Scientist: The target is a ThuA-like domain-containing protein from Cohaesibacter: MAKSQGRFLFVDNTAVGLAALPPRLDRHRVDVLQQYEIDRLNWAVYDAVILTIHADQIHLMELKDKFESYLACGGTVLFNGHVVQPFLPELTRFQPLPKRGRNDLIVHREADHPAFDGITGELLSFRKGVSGFYGRGMNPPPEGAFVVNSIGADHWPLDWVVEREGGGRIFVHAGNDIWGVLMIGSPGNLPYVQRFFDWLSESSSLKDTIVAV

The starting minibinder is: MSDENKAVRKMRLNGVDFTIEIDFSGIEGDLDDEEAVKAVVKKFLRPYKEKVERELEDDKVKEIIIEMLDLEILTQLLMYADELGEDAVIRVR

Modelled complex:
């Protein structure tokens, strides 16, 4: 069976240009649109909606019903950053780490995820000036969340995903945009980013549609 | 030219507008030195931290936004350092 080509809505909230330019992705199409124009779009064509640390979360609260409809149809939302406005019921306001010394920023692998195959928590912890996979705390996960990476001695959930009953998914990274840390100083990390966006393209609603023919 | 040593990012975070301008031309130091990087980020963060304190009211929201800005400035510094290569030198002022 041929791999799906993913189509992603990248929500841009910068006035000067892309602060976190989407990486070049094999087979995938990334539509970069200004955040304040996305309400007019038909999100059903997108395998994932990608939110950056720069997202205007007050505006996201105004779009809560659109996010809910998108997720109900099996869409995937990738959220990077610190929750201030919990625009979805799974989200809780960001909780900063009480201490931010080197040992408080060690990243641990809690569970396997296809995006991180072959990439250890140690690799994510300390790279040329980068500590903690840009993590500085957690967006507390809901009960039942699948935790991938944690941070610090108390293993605070740094990266987690929830799947809704209808196949919708929410992946939450509590830090700067996940692809940005992988591009600085290490071009060899690009296959990891590719794997992550491959995972985003595997929505369960797309699988159901493909099977019907 | 002189613009290659500067970064400008505009964003609205929780109802507050930020124009983050970082002038890298005065930075000297070893970017493999974590304490030097932290010191530089802290200096660049100061005016934006002051803006957060003035324009937001909820102390927890302030803390969250300050952490987001800290990460943004760190990212810009590291992208700049990556462009300079291995011989980059930072001096804390």
């Amino acid at each position: 069976m041929a791999k799906s080509q993913g189509r992603f809505l990248f929500v841009d909230n910068t006035a000067v240009g892309l602060a976190a330019l989407p990486p070049r992705l094999d087979r995938h199409r990334v539509d970069v649109l200004q955040q304040y124009e996305i309400d007019r779009l038909n999100w059903a064509v997108y395998d994932a909606v990608i939110l950056t640390i720069h997202a205007d979360q007050i505006h996201l609260m105004e779009l809560k019903d659109k996010f809910e409809s998108y997720l109900a149809c099996g869409g995937t939302v990738l959220f990077n950053g610190h929750v201030v406005q919990p625009f979805l019921p799974e989200l809780t306001r960001f909780q900063p780490l009480p201490k931010r010394g080197r040992n408080d920023l060690i990243v641990h692998r809690e569970a396997d995820h296809p995006a991180f195959d072959g990439i250890t928590g140690e690799l994510l912890s300390f790279r040329k000036g980068v500590s903690g996979f840009y993590g500085r705390g957690m967006n507390p996960p809901p009960e039942g969340a699948f935790v991938v990476n944690s941070i610090g001695a108390d293993h605070w959930p740094l990266d987690w995903v929830v799947e809704r009953e209808g196949g919708g998914r929410i992946f939450v990274h509590a830090g700067n945009d996940i692809w940005g840390v992988l591009m600085i100083g290490s071009p060899g990390n690009l296959p990891y980013v590719q794997r992550f966006f491959d995972w985003l393209s595997e929505s369960s609603s797309l699988k159901d549609t493909i099977v019907a023919v | 030219m002189s613009d290659e040593n500067k970064a400008v990012r505009k964003m609205r975070l929780n109802g507050v507008d930020f124009t983050i301008e970082i002038d890298f031309s005065g930075i000297e130091g070893d970017l493999d030195d974590e304490e030097a990087v932290k010191a530089v980020v802290k200096k660049f963060l100061r005016p934006y931290k002051e803006k957060v304190e003035r324009e937001l009211e909820d102390d927890k929201v302030k803390e969250i936004i300050i952490e987001m800005l800290d990460l943004e400035i760190l990212t810009q510094l590291l992208m700049y350092a990556d462009e300079l290569g291995e011989d980059a030198v930072i001096r804390v002022r």

Colleague: All the structures and binding effects here come from computation, not measurement.

Scientist: The first round changes the binder by Val8Thr + Glu34Asp + Asp59Pro + Leu71Met. Glu34 forms a salt bridge with target Arg102, and helical Leu71 rests against target Arg136 and Gly175. How would you characterise the effect?

Colleague: Unfavourable: predicted binding suffers. Met71 finds target Tyr134, Arg136 and Asn176, but Asp34 loses the salt bridge and binder Arg9 its hydrogen bond to target His54. No single swap can be blamed.

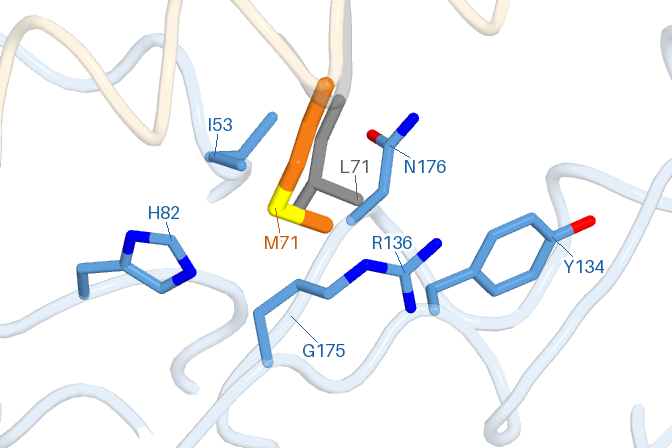
Leu71Met near target Tyr134, Arg136 and Asn176, with the old side chain gray, the new one orange and target residues blue. Dashes in these pictures mark polar contacts in a single prediction; the description keeps to bonds found in a majority of the models.

Scientist: Take Glu63Val + Glu67Trp + Leu71Phe + Asp82Ser, all in the second helix. Glu63 touches target Pro96, Glu67 pairs with target Arg100, and Asp82 hydrogen-bonds to the backbone of target Gly185. These would impair recognition. True?

Colleague: Not true; predicted recognition stays about steady. Trp67 spreads over target His82, Phe94, Pro96, Arg100 and Arg136, while Phe71 reaches target Ile53 and Tyr134. Val63 and Ser82 lose contact, so aromatic packing may just offset the losses.

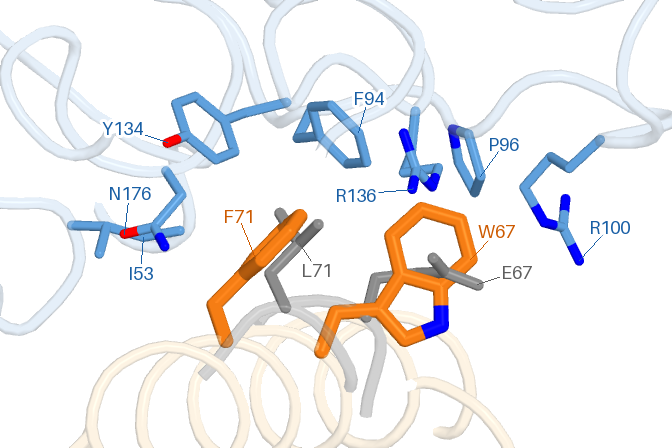
Leu71Phe and Glu67Trp among target Ile53, Phe94, Pro96, Arg100 and Tyr134.

Scientist: Good or bad for binding: Asn14Ile + Val61Ser + Leu71Phe? Loop residue Asn14 hydrogen-bonds to target Gln85, and both it and Val61 lean on target Val84.

Colleague: Very bad, in the prediction, with no reliable placement of the binder. Phe71 is tolerated in the previous combination, so suspicion falls on losing the polar group at 14 or the hydrophobic one at 61.

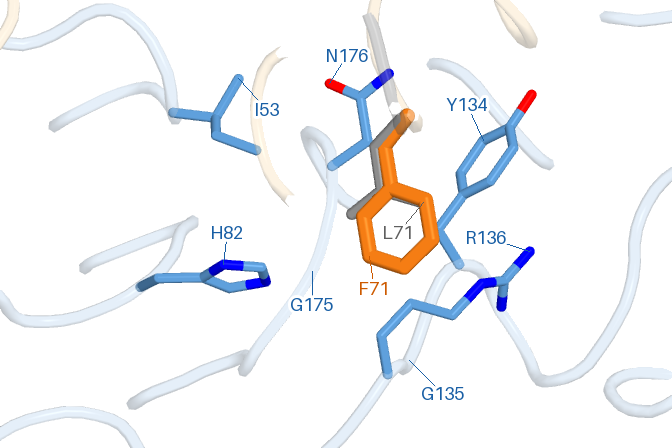
Leu71Phe overlaid on the parent's pose, near target Ile53, Tyr134 and Arg136.

Scientist: Describe the change in predicted affinity from Asp58Glu + Glu67Phe + Met79Ile. Loop residue Asp58 pairs with target Arg93, Glu67 with target Arg100, and Met79 has no lasting contact.

Colleague: Predicted affinity holds roughly steady. Glu58 keeps the salt bridge, and Phe67 lies against target Phe94, Pro96 and Arg100. Again, a ring at 67 seems able to stand in for the charge pair.

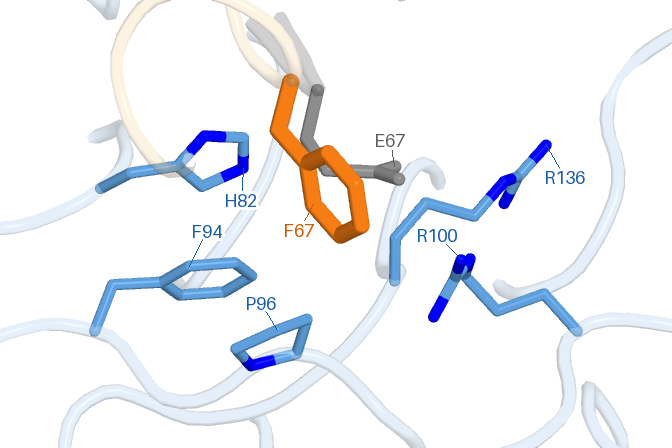
Glu67Phe beside target Phe94, Pro96 and Arg100.

Scientist: Consider Lys10Glu + Glu63Ser + Ile64Trp + Leu71Val. Lys10, in the first strand, makes a backbone hydrogen bond with target Ala15. Helical Ile64 nestles among target His82, Val84, Arg93 and Phe94. Is this a poorer binder than the parent sequence?

Colleague: Yes, it is predicted to be far poorer, and no convincing complex emerges. Tryptophan may be too large for the site Ile64 fills, though the charge reversal at 10 or the shorter side chains could also matter.

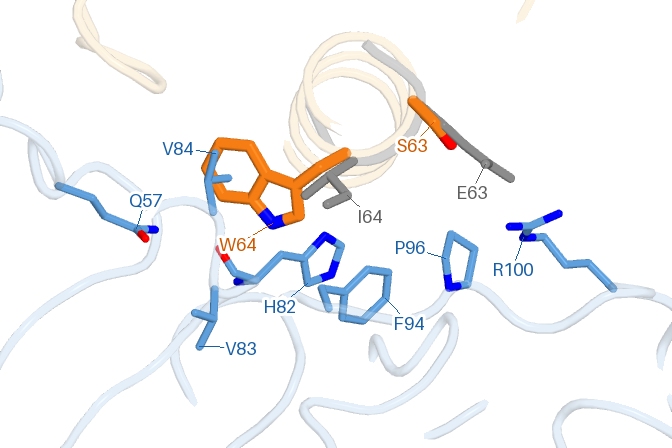
Ile64Trp and Glu63Ser overlaid on the parent's pose, near target His82, Val84, Phe94 and Pro96.

Scientist: Now Glu34Asp + Met68Ile + Thr75Asn. Glu34, in the first helix, pairs with target Arg102. In the second, Met68 contacts target Ile53 and His82, and Thr75 hydrogen-bonds to target Asn176. Stronger or weaker?

Colleague: Stronger, as modelled, so this becomes the parent sequence. Ile68 keeps the same partners, Asn75 bonds to target Tyr134, and Asp34 only grazes target Arg102. The stiffer, branched isoleucine may fit its patch better, but the contacts don't clearly explain the gain.

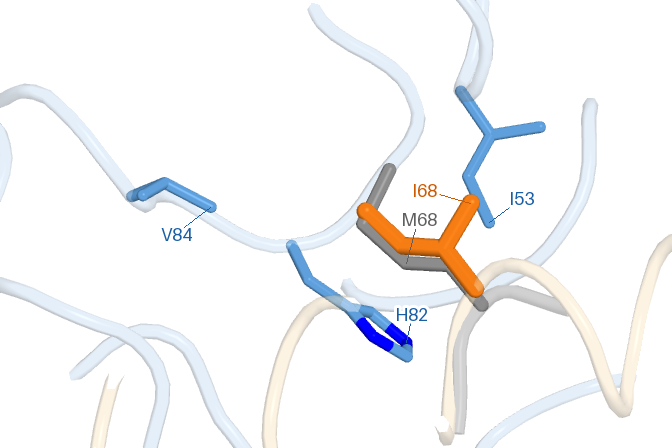
Met68Ile beside target Ile53, His82 and Val84.

Scientist: How would you characterise Glu63Ile + Ile64Met + Leu71Asp? Positions 63 and 64 keep their earlier partners, and Leu71 now sits among target Ile53, Tyr134, Arg136 and Gly175.

Colleague: Strongly unfavourable in the model, which cannot settle on a pose. Burying a carboxylate in place of leucine is probably costly, even near an arginine, and methionine may fill the site at 64 less well.

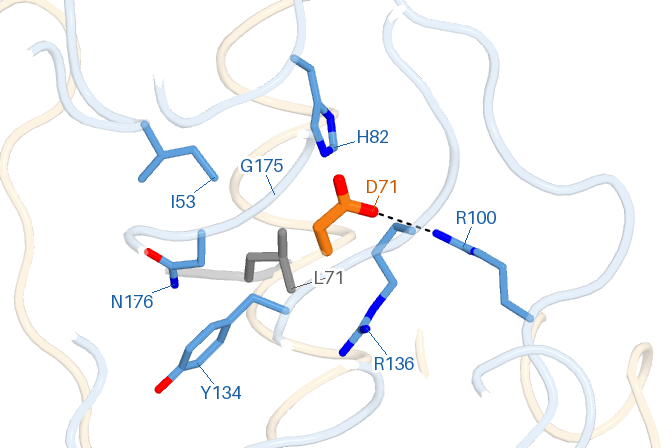
Leu71Asp among target Ile53, Tyr134, Arg136 and Gly175.

Scientist: Arg12His + Leu31Lys + Ile68Ala would impair recognition. True? Strand residue Arg12 has a backbone hydrogen bond to target Asn13, loop residue Leu31 brushes target Lys128 and Gly129, and Ile68 contacts target Ile53 and His82.

Colleague: True, predicted recognition is impaired. His12 and Lys31 keep the old contacts, but Ala68 no longer reaches target His82. Lost hydrophobic bulk at 68 is the likeliest cause.

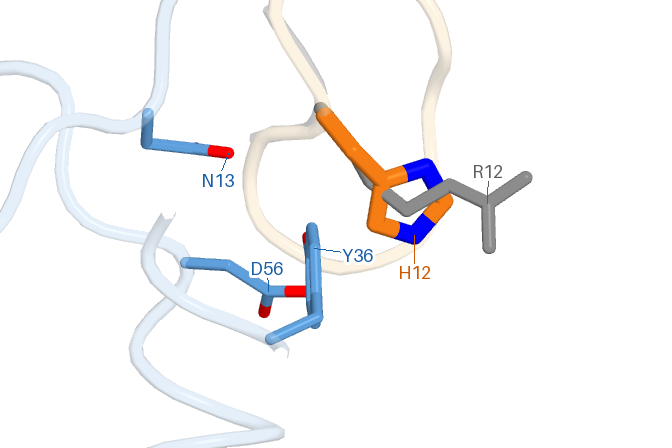
Arg12His near target Asn13, Tyr36 and Asp56.

Scientist: Good or bad: Met11Phe + Asn14Glu + Met79Glu + Ala88Asp? Strand residue Met11 lies on target His54, Asn14 bonds to target Gln85, Met79 skims target Met183 and Ile184, and loop residue Ala88 has no regular partner.

Colleague: Good, by prediction, and this is the new parent sequence. Phe11 stays on target His54. Glu14 keeps its hydrogen bond and adds packing against target Ile58, Val84 and Gln85. Asp88 meets target Lys128, plausibly helped by opposite charge, while Glu79 makes only glancing contact. Binder Asn75 also switches to target Asn176. The credit can't be divided among the swaps.

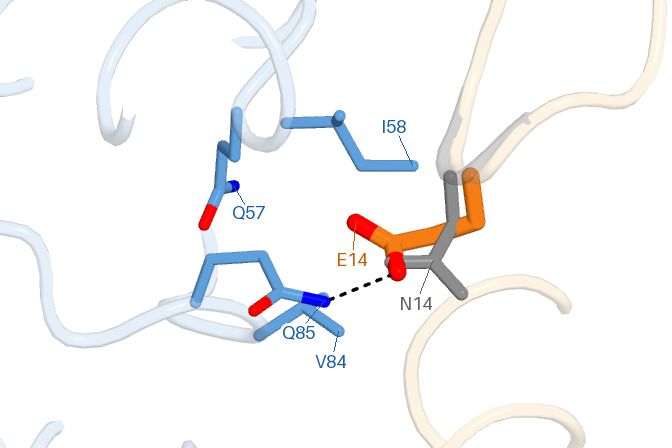
Asn14Glu beside target Ile58, Val84 and Gln85.

Scientist: What happens to predicted affinity with Phe11Tyr + Glu14Arg + Lys38Arg + Asp82Gln? Besides those contacts at 11 and 14, helical Lys38 bonds to the backbone of target Arg100, and Asp82 is now unengaged.

Colleague: Predicted affinity falls sharply, and the binder docks differently. Tyr11 leaves target His54, Arg14 trades target Gln85 for bonds to target Tyr36 and Asp56, and Arg38 sits close to target Arg100. Repulsion between those last two and the charge reversal at 14 may both contribute.

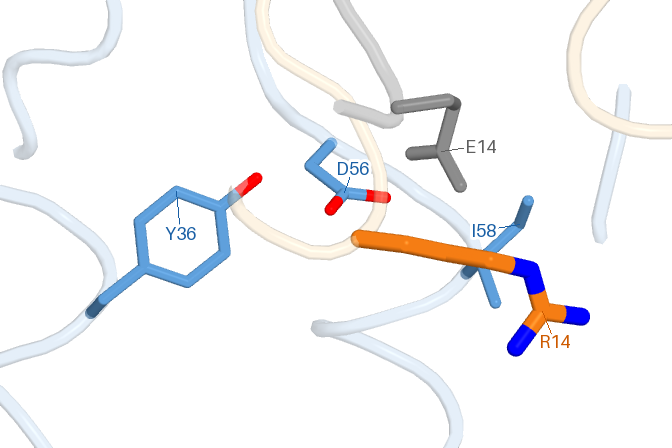
Glu14Arg near target Tyr36, Asp56 and Ile58, with the parent overlaid on the variant's pose.

Scientist: Is Glu14Ser + Lys60Ile + Ile65Asp + Glu79Ser a poorer binder? Glu14 holds target Gln85, while helical Lys60, Ile65 and Glu79 only skirt the target.

Colleague: Yes, far poorer as computed, with no trustworthy binding geometry. Serine is probably too short to replace Glu14's contacts, and aspartate at 65 could destabilise the binder's own helix.

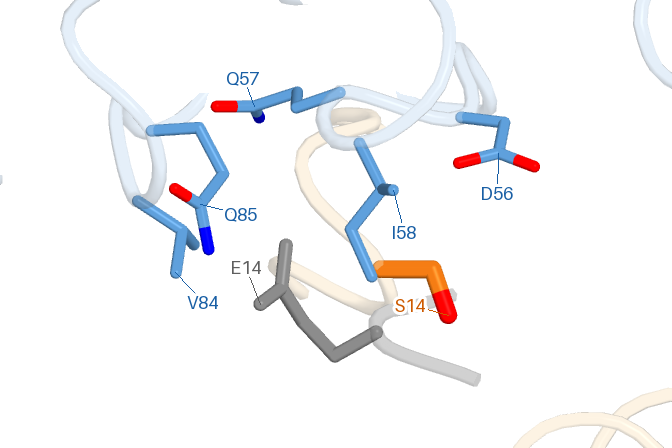
Glu14Ser overlaid on the parent's pose, near target Ile58, Val84 and Gln85.

Scientist: Next is Arg9Ile + Glu63Tyr + Ile68Tyr + Asp82Met. Strand residue Arg9 touches target Thr14 and bonds to the backbone of target Leu18. Glu63 rests on target Pro96, and Ile68 on target Ile53 and His82. Stronger or weaker?

Colleague: Much weaker, the model suggests, and in another pose. Ile9 and Tyr63 lose contact, Met82 meets target Leu105, and Tyr68 moves to target Gln57 and Val84. The ring may not fit where isoleucine does, and Ile9 cannot supply a side-chain hydrogen bond.

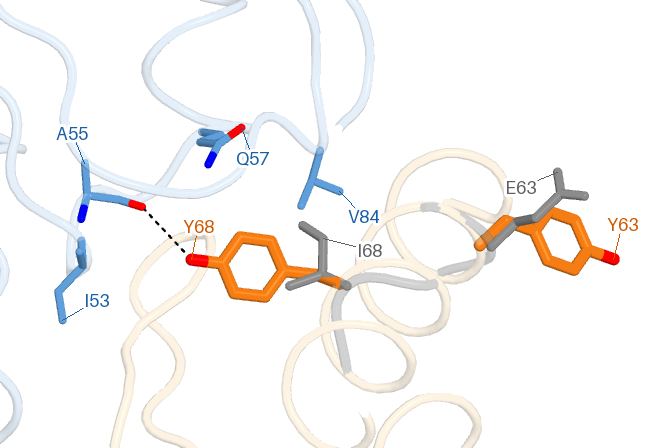
Ile68Tyr and Glu63Tyr near target Ile53, Gln57 and Val84, with the parent overlaid on the variant's pose.

Scientist: Characterise Lys42Glu + Asp58Glu + Leu71Met. Helical Lys42 has no stable target contact, Asp58 pairs with target Arg93, and Leu71 lies among target Ile53, Arg136, Gly175 and Asn176.

Colleague: Very unfavourable for predicted binding. The binder shifts, Glu58 loses the salt bridge, and Met71 ends up on target Phe94. Glu58 is tolerated in an earlier round, whereas both Met71 variants fare worse. That hints at a preference for leucine's shape, although Glu42 could act indirectly.

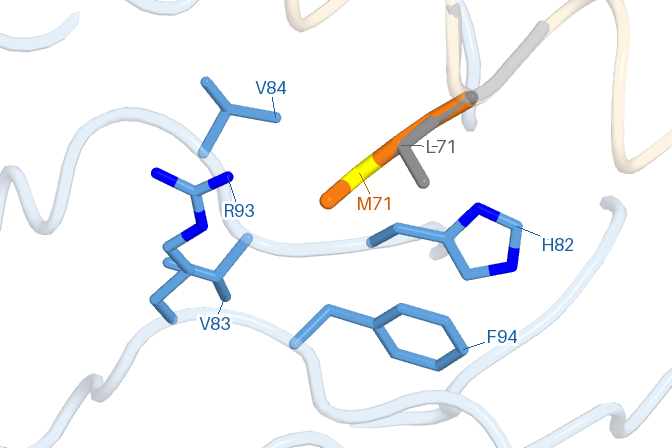
Leu71Met near target His82, Val84 and Phe94, with the parent overlaid on the variant's pose.

Scientist: Glu14Asp + Gly15Ser + Leu31Ser + Leu78Met would impair recognition. True? Glu14 bonds to target Gln85, Gly15 grazes target Ile58, and Leu31 and helical Leu78 touch target Gly129, Leu31 also through a backbone hydrogen bond.

Colleague: Not true; modelled recognition hardly changes. Asp14 still reaches target Gln85 and Ile58, Ser15 remains peripheral, Ser31 keeps the backbone bond, and Met78 settles on target Val130. Preserving the hydrogen bonds at 14 and 31 may be what counts.

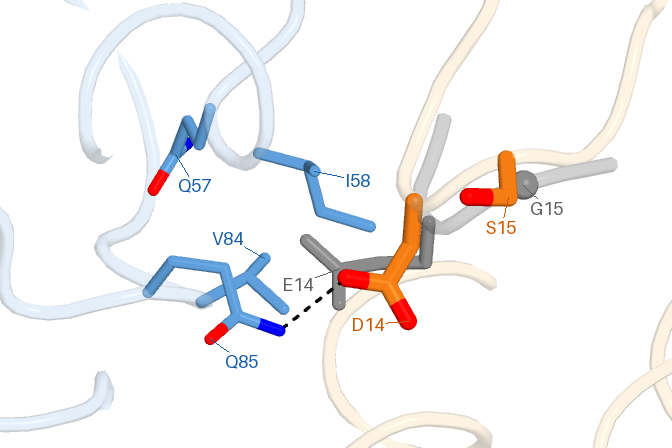
Glu14Asp and Gly15Ser beside target Ile58, Val84 and Gln85.

Scientist: Good or bad: Lys10Leu + Leu31Glu + Asp34Gln + Ile65Met? Lys10 runs along target Ala15 and Val16, Leu31 holds target Gly129, Asp34 now pairs with target Arg102, and Ile65 brushes target Val84.

Colleague: Predicted to be very bad, leaving the docking unresolved. Neutral glutamine cannot form the salt bridge, and leucine may suit the strand edge less than lysine, but neither explanation is isolated.

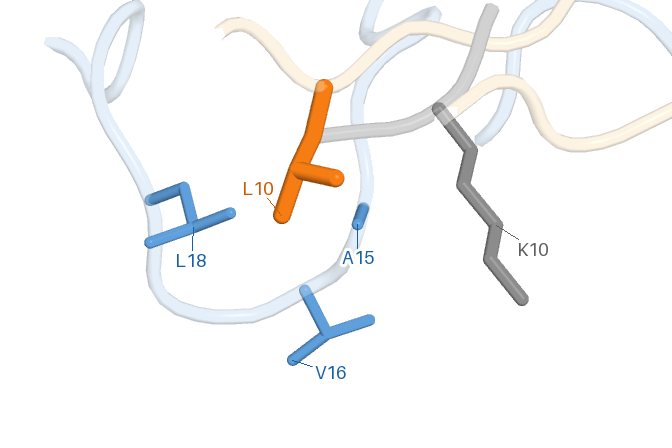
Lys10Leu beside target Ala15, Val16 and Leu18.

Scientist: Describe the change in predicted affinity from Ala7Gln + Gly15Ser + Leu31Phe + Ile68Leu. Ala7 is clear of the target, Gly15 is near target Ile58, Leu31 meets target Gly129, and Ile68 covers target Ile53 and His82.

Colleague: Predicted affinity drops steeply, and no dependable pose remains. Ser15 is tolerated in an earlier combination. Phe31 might crowd its loop, or leucine's different branching might misfit at 68, though methionine there does support a complex.

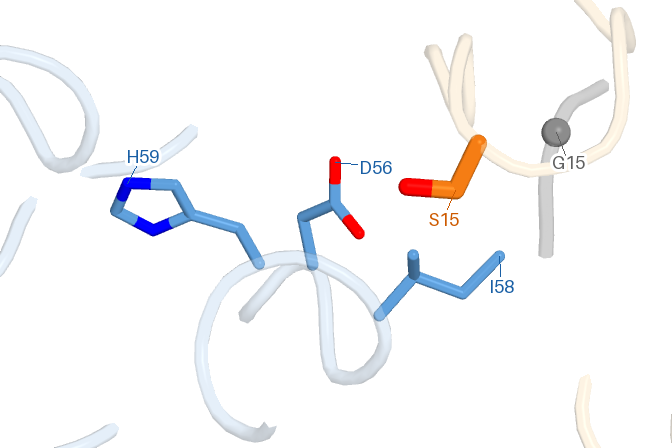
Gly15Ser overlaid on the parent's pose, near target Asp56, Ile58 and His59.

Scientist: Is Leu13Tyr + Glu67Ile + Ile68Val + Leu74Ala a poorer binder? Leu13 skims target His54 and Ala55, and Leu74 target Gly129 and Arg136. Glu67 pairs with target Arg100 and touches target Phe94 and Pro96, next to Ile68's patch.

Colleague: Yes, it is expected to be much poorer. The binder slides, Ile67 and Val68 both land on target Val84, and Ala74 loses contact. Tyr13 gains target Asp56, Gln57 and Ile58, evidently without compensating. Isoleucine at 67 offers neither a charge nor a broad ring, which may loosen the helix's hold.

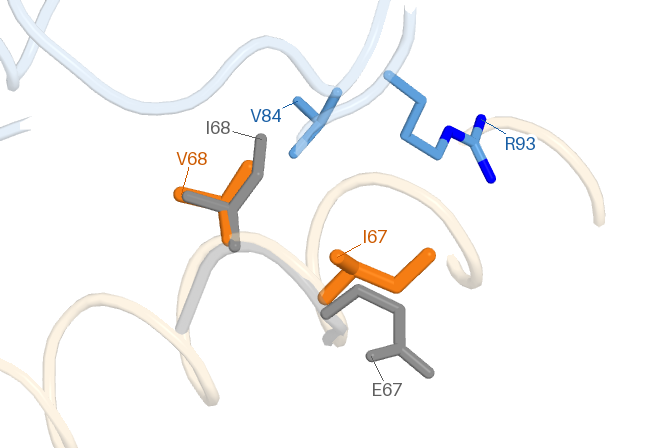
Glu67Ile and Ile68Val near target Val84 and Arg93, with the parent overlaid on the variant's pose.

Scientist: Which design comes out best overall?

Colleague: The one carrying Met11Phe + Asn14Glu + Glu34Asp + Met68Ile + Thr75Asn + Met79Glu + Ala88Asp. It is predicted to bind far better than the start, with a confidently modelled interface. Its sequence is: MSDENKAVRKFRLEGVDFTIEIDFSGIEGDLDDDEAVKAVVKKFLRPYKEKVERELEDDKVKEIIIEILDLEILNQLLEYADELGEDDVIRVR

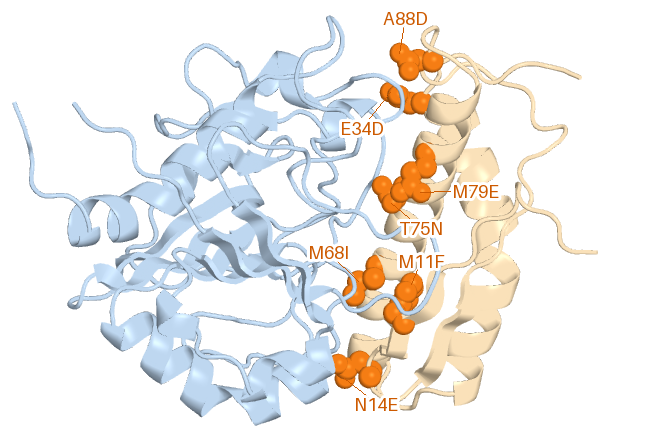
The final complex, with the target pale blue, the binder pale orange and side chains that differ from the start as orange spheres.

Scientist: So what does this target want from a binder?

Colleague: The predictions favour a helix with aliphatic side chains at its centre: Ile64 against target His82, Val84 and Phe94, Ile68 against target Ile53 and His82, and Leu71 against target Ile53, Arg136 and Gly175. Around them, they favour acidic binder residues at 34, 58 and 67, facing target Arg102, Arg93 and Arg100, although an aromatic ring can serve at 67. Binder Glu72 and Asn75 add hydrogen bonds to target His54 and Asn176.

Beside the helix, the favoured design pairs binder residues 8 to 10 with the target's Ala15 to Leu18 stretch, lays Phe11 on target His54, and offers target Gln85 a hydrogen-bond partner at 14, preferably glutamate or aspartate.

The predictions argue against replacing Ile64, shrinking or greatly enlarging Ile68, putting a charge or methionine at 71, and placing arginine at 14 or 38. Since every swap comes with others, these are inferences from combinations.